The target is a PepSY domain-containing protein.

Target sequence: MSPGIGLMKRRLEKEKDAIALAVSGIAKKYNAVPDTIETLETKYHEDAGDWYVALGWDEKKAIIKMDSVQGTITEIKEI

Starting binder: NPVKTEKLSEKDFRKMEKKAREIVKKSKGSPKVAEKYLDEYFRKNVHNDDEMKLYIQLRVLVKEYVREYNAAKALAQ

Here is the predicted structure of the unmutated complex.
């Protein structure tokens, strides 16, 4: 039934845009200084249209899942 | 709509630690070889969102352990 997001226009097309959104989300949620947030990993899951960005800050780490079409953070997994 | 926030379980973290140590040992500290093992893991084990998150954690650990392996090797010389 659902063909996935294949041809849909994405608000988060580029890795750098996904990273910027993820950094903004972590800074806001954890009151972290954006310049101290390190990017540990980025992956795009094409079939689902999801970005996964792992960030590190203040000796903490998390994976941020984002919907590439809507350009929104959908989950934060503390690791 | 609130963002779902969860914590990786201790069981899943330990599982990924074990796998990361295996990959780094087999790669002998080579980032390029470690990447090949990570690609293989992805192809065999990653079919849904939960498995994708474990894979991302695995990648984070492998990169960290590769750095540690090579630092320890340099000190032994």
């Amino acid at each position: 039934m659902s063909p996935g997001i294949g041809l849909m226009k994405r608000r988060l097309e580029k890795e750098k845009d996904a990273i910027a959104l993820a950094v903004s989300g972590i800074a806001k949620k954890y009151n972290a200084v954006p310049d101290t947030i390190e990017t540990l990993e980025t992956k795009y899951h094409e079939d689902a249209g999801d970005w996964y960005v792992a960030l590190g800050w203040d000796e903490k780490k998390a994976i941020i899942k984002m919907d590439s079409v809507q350009g929104t953070i959908t989950e934060i997994k503390e690791i | 709509n609130p963002v779902k926030t969860e914590k990786l379980s201790e069981k899943d973290f330990r599982k990924m630690e074990k796998k990361a140590r295996e990959i780094v040992k087999k790669s002998k500290g080579s980032p390029k070889v470690a990447e090949k093992y990570l690609d293989e893991y992805f192809r065999k084990n990653v079919h849904n969102d939960d498995e994708m998150k474990l894979y991302i954690q695995l990648r984070v650990l492998v990169k960290e352990y590769v750095r540690e392996y090579n630092a320890a090797k340099a000190l032994a010389q």

All structures and binding outcomes here are computed predictions, not measurements.

## Step 1: K4R

Binder Lys4 rests against target Glu75 and pairs its strand backbone with Ile76. Were the binder to take on K4R, predicted binding would stay about the same. Arginine adds a salt bridge to Glu75, apparently of little value, so Lys4 stays.

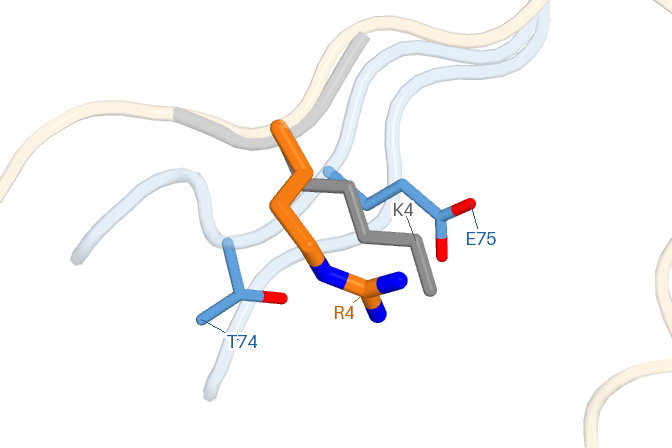
K4R beside target Thr74 and Glu75, with the old side chain gray, the new one orange and target residues blue. These views use one predicted model apiece and draw its polar contacts as dashes; the discussion ignores those that don't recur across predictions.

## Step 2: K63Y

Lys63, on the binder's third helix, forms a salt bridge with target Glu41. If K63Y is made, binding is expected to be poorer. Tyrosine only grazes Glu41, and the lost charge pairing probably outweighs a new contact between binder Met52 and target His45.

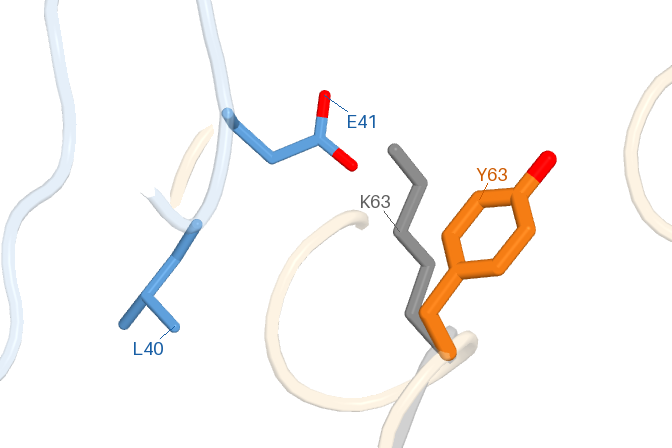
K63Y with target Leu40 and Glu41.

## Step 3: K63L

K63L replaces the same bridging lysine with leucine. Computed against the best design so far, still the starting binder, the outcome is negative. Leucine hardly reaches target Leu40, and again the uncompensated loss of the salt bridge seems responsible.

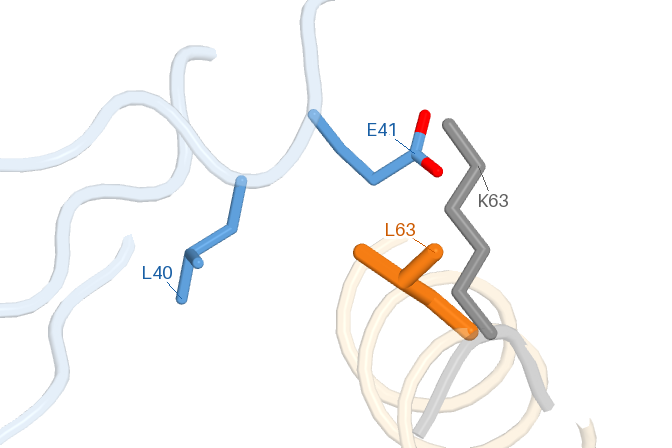
K63L with target Leu40 and Glu41.

## Step 4: E6Y, D49Q, M52F, R59Y

Binder Glu6, Asp49 and Arg59 form salt bridges with target Lys77, Lys65 and Glu41, respectively, while Met52 lies against target Lys43 and Tyr52. Together, the four changes weaken predicted binding. The binder docks differently, losing the backbone pairing at position 6 and setting Tyr59 against target Tyr52, Ile63 and Lys77. No single change can be blamed.

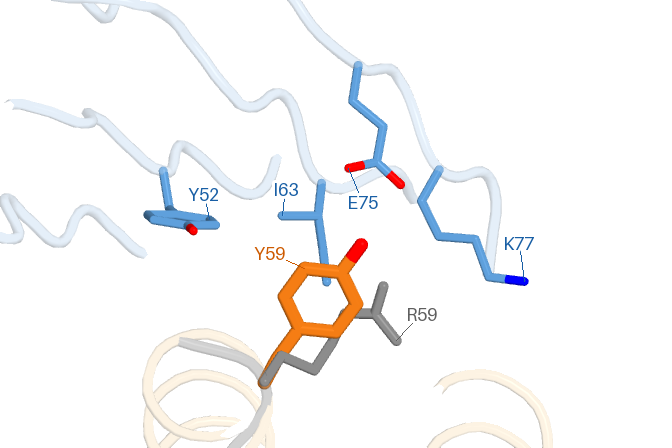
R59Y, with the old binder overlaid on the new pose, near target Tyr52, Ile63, Glu75 and Lys77.

## Step 5: K7M

Binder Lys7, in the strand, only brushes target Lys77 and Glu78. K7M is predicted to be unfavorable for binding. Methionine settles against Glu78, but binder Thr5 loses its packing with target Ile76 and Glu78, which may explain the cost.

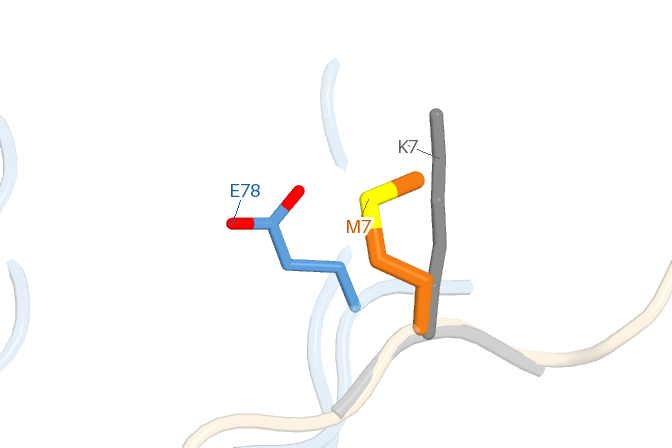
K7M beside target Glu78.

## Step 6: L8I

Binder Leu8, just past the strand, touches target Lys77 and Ile79 and pairs its backbone with Glu78. Were the binder to adopt L8I, modelled binding would improve, so the change is carried forward. Isoleucine keeps the same partners, while binder Glu6 gains packing against Lys77. A β-branched residue may suit this extended backbone, though the contacts offer no clear explanation.

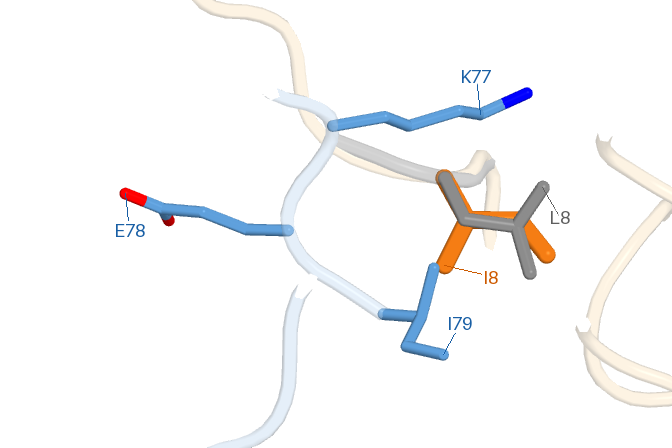
L8I with target Lys77, Glu78 and Ile79.

## Step 7: R59E

Arg59, on the binder's third helix, bridges to target Glu41 while lying near the like-charged Lys43. If R59E is made, predicted binding is far poorer. Glutamate now pairs with Lys43 but brings negative charge up to Glu41, suggesting that Glu41 is the more important partner to satisfy.

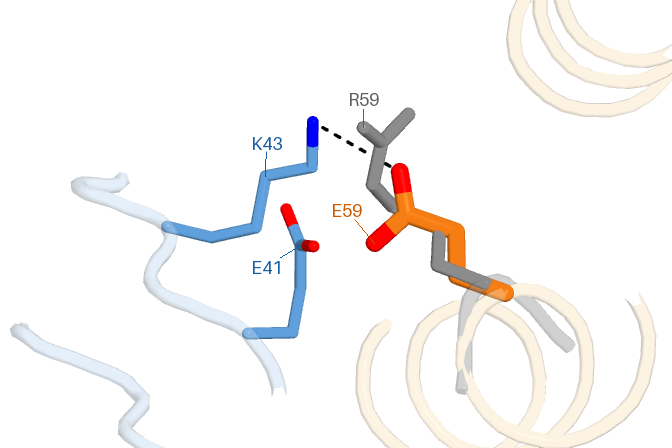
R59E with target Glu41 and Lys43.

## Step 8: K53F

Binder Lys53, on that helix, touches target Tyr52 and bridges to Glu75, but sits close to the positive Lys77. Computed against the best design so far, K53F is positive for binding and is kept. The ring retains those neighbors and also reaches target Ile63 and Lys65, probably burying more nonpolar surface while removing a repulsion. Binder Asp50 also gains a salt bridge to Lys77.

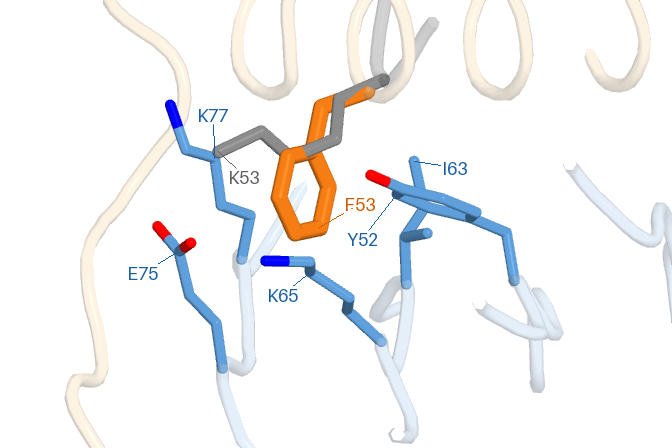
K53F among target Tyr52, Ile63, Lys65, Glu75 and Lys77.

## Step 9: T5I, F13I, Q57L, A74S

Binder Thr5 hydrogen-bonds to target Lys29 and touches Ile76 and Glu78. Binder Gln57 meets target Ile79, while Phe13 and Ala74 have no lasting target contact. The four changes strengthen predicted binding, and all are kept. Ile5 lies against Lys29 and Glu78, Ile13 and Leu57 both meet Ile79, and Ser74 remains uninvolved. Nonpolar cover for Ile79 may help, but no change is isolated here.

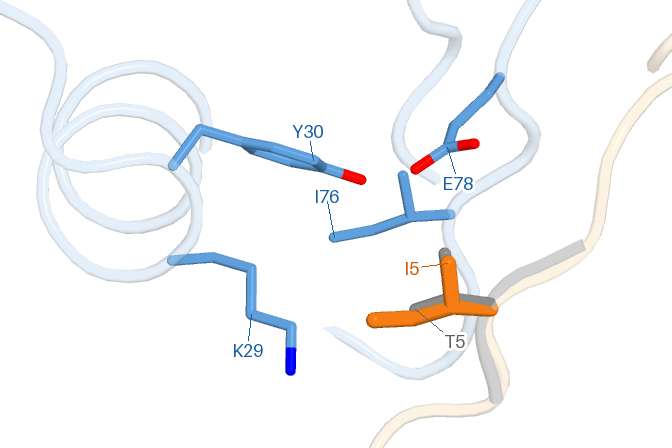
T5I with target Lys29, Tyr30, Ile76 and Glu78.

## Step 10: K4N

Binder Lys4 now pairs its backbone with target Thr74 and Ile76, and still touches Glu75. K4N is predicted to be neutral for binding. Asparagine hydrogen-bonds to Glu75 while the Thr74 bond disappears, perhaps an even trade. Lys4 stays.

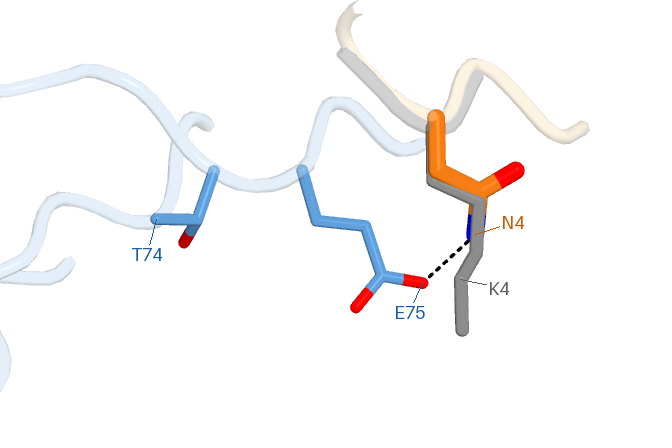
K4N beside target Thr74 and Glu75.

## Step 11: K4S

K4S shortens the same side chain, which lies on target Glu75. Were the binder to take it on, no real change in binding would be expected. Serine retains only the backbone bond to target Ile76, suggesting that the main chain does the work here. Lysine again stays.

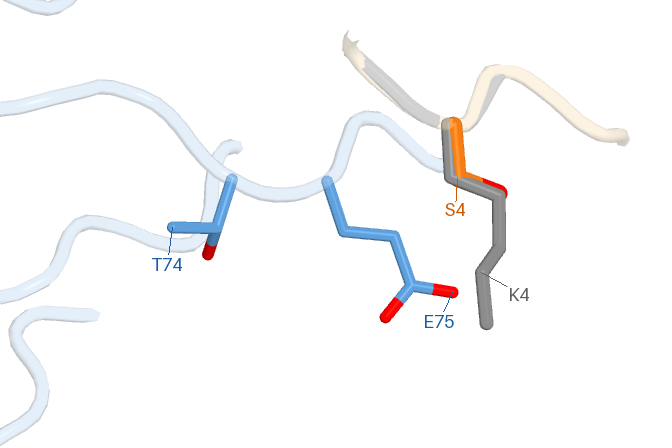
K4S beside target Thr74 and Glu75.

## Step 12: E6K

Binder Glu6 bridges to target Lys77, sits near Glu75, and pairs its backbone with Ile76 and Glu78. If E6K is made, binding is predicted to be comparable, so Glu6 stays. Lysine preserves the backbone bonds and leans on Lys77; relief from the Glu75 repulsion may offset the lost bridge.

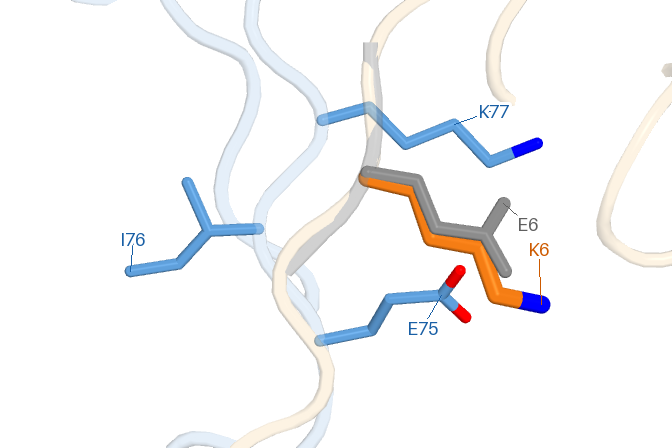
E6K with target Glu75, Ile76 and Lys77.

## Step 13: K7R, I13L, I56L, K63A

Binder Lys7 touches target Glu78, Ile13 touches target Ile79, and Lys63 bridges to target Glu41. Binder Ile56 sits among target Glu41, Lys43, Tyr52 and Ile63. Computed against the best design so far, this set comes out flat and is not kept. Arg7 bonds to Glu78 and the Ile79 backbone, and Leu56 adds target Thr42, but Leu13 loses contact and Ala63 cannot bridge. Given steps 2 and 3, the gains may mask a cost at position 63.

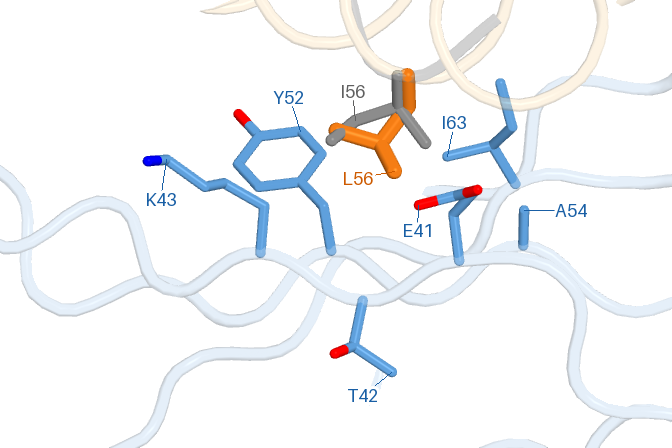
I56L among target Glu41, Thr42, Lys43, Tyr52, Ala54 and Ile63.

## Step 14: I5T, K7P, D49P, L75A

Binder Ile5 touches target Lys29 and, like Lys7, target Glu78. Binder Asp49 bridges to target Lys65, and Leu75 has no stable target partner. These changes leave modelled binding essentially unchanged, and none is kept. Thr5 adds target Ile76, Pro7 scarcely reaches Glu78, and Pro49 touches Lys65 without the bridge. Small effects may be cancelling.

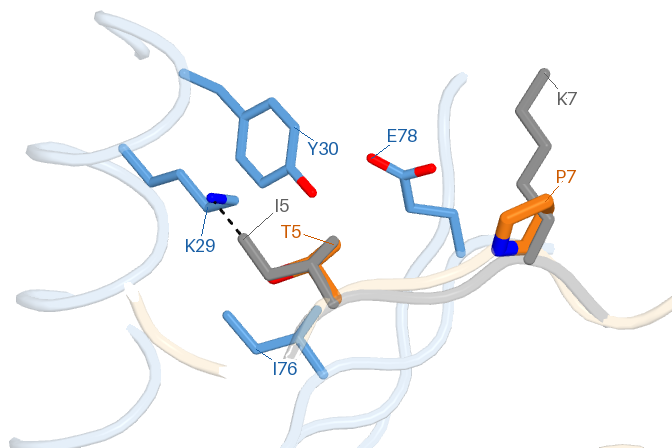
I5T and K7P with target Lys29, Tyr30, Ile76 and Glu78.

## Step 15: K7P

K7P alone removes the binder lysine lying against target Glu78. It is neutral for predicted binding, and Lys7 stays. Proline only skims Glu78, while binder Ile5 gains target Ile76. Since K7M cost position 5 its packing in an earlier background, effects on that neighbor may matter more than direct contact.

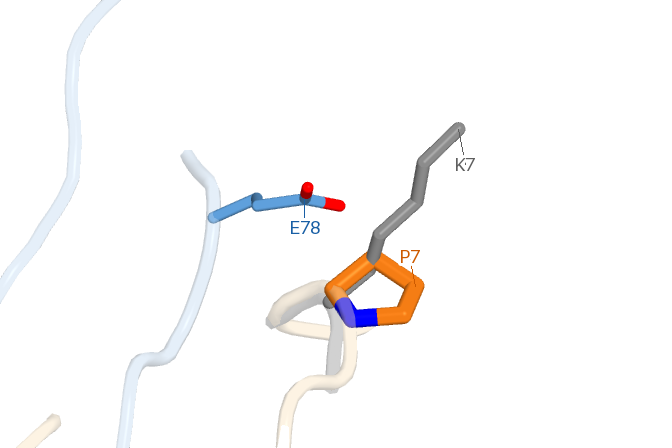
K7P beside target Glu78.

## Step 16: I5N, K7T, I8S, R59I

Between them, binder Ile5, Lys7 and Ile8 cover target Lys29, Lys77 and Glu78, while binder Arg59 bridges to target Glu41. Were the binder to take on all four changes, the predicted result would be a large loss of binding. Asn5, Thr7 and Ser8 hold no steady contact, and even binder Val3 loses its packing. Ile59 touches target Glu41 and Lys43 without a salt bridge. The strand appears to loosen, though that cost cannot be separated from losing Arg59.

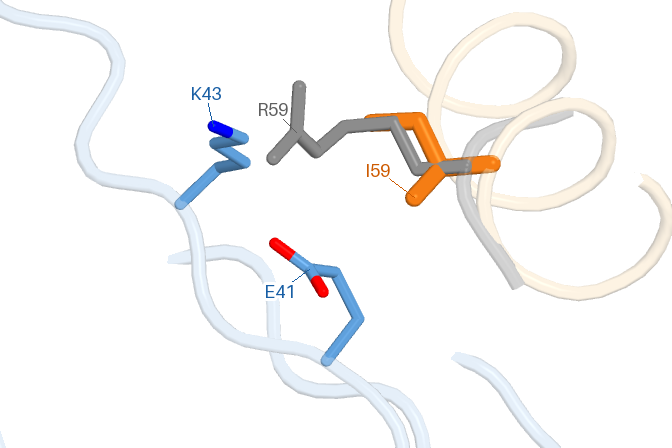
R59I with target Glu41 and Lys43.

## Step 17: I13T

Ile13, on the binder's first helix, rests on target Ile79. If I13T is made, binding is expected to be comparable, so Ile13 stays. Threonine gives up the contact, suggesting that it contributes little to the gain in step 9.

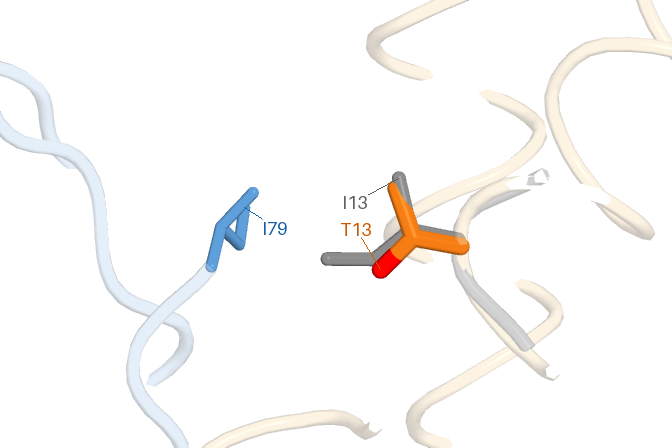
I13T beside target Ile79.

## What the target wants

The best design overall carries T5I, L8I, F13I, K53F, Q57L and A74S. It is predicted to bind far better than the start, with a confidently modelled interface.

Final binder: NPVKIEKISEKDIRKMEKKAREIVKKSKGSPKVAEKYLDEYFRKNVHNDDEMFLYILLRVLVKEYVREYNAAKSLAQ

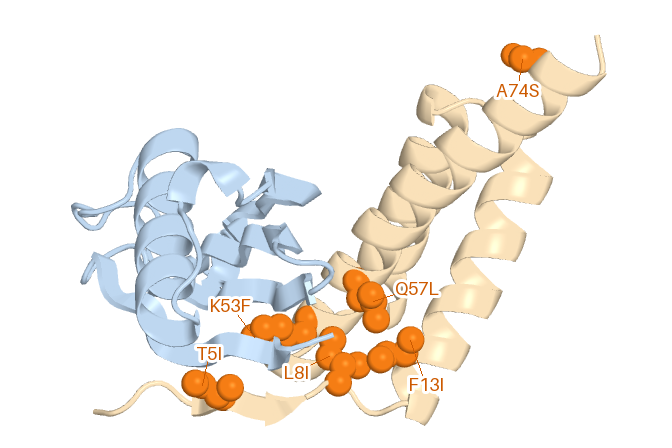
The final complex, with the target pale blue, the binder pale orange and side chains that differ from the start as orange spheres.

The predictions favor a binder that pairs the backbone of positions 4, 6 and 8 with the target strand from Thr74 to Glu78. Positions 4 and 6 tolerate varied side chains when changed singly. Isoleucine is preferred to leucine at 8, and either isoleucine or threonine appears to serve at 5.

On the binder's third helix, they favor phenylalanine at 53 against target Tyr52 and Ile63, with nonpolar residues at 56, 57 and 60 completing the modelled packing. Positive side chains at 59 and, less certainly, 63 suit target Glu41.

They argue against an acid at binder position 59, tyrosine or leucine at 63, methionine at 7, and combined changes that give up both strand pairing and the Arg59 salt bridge.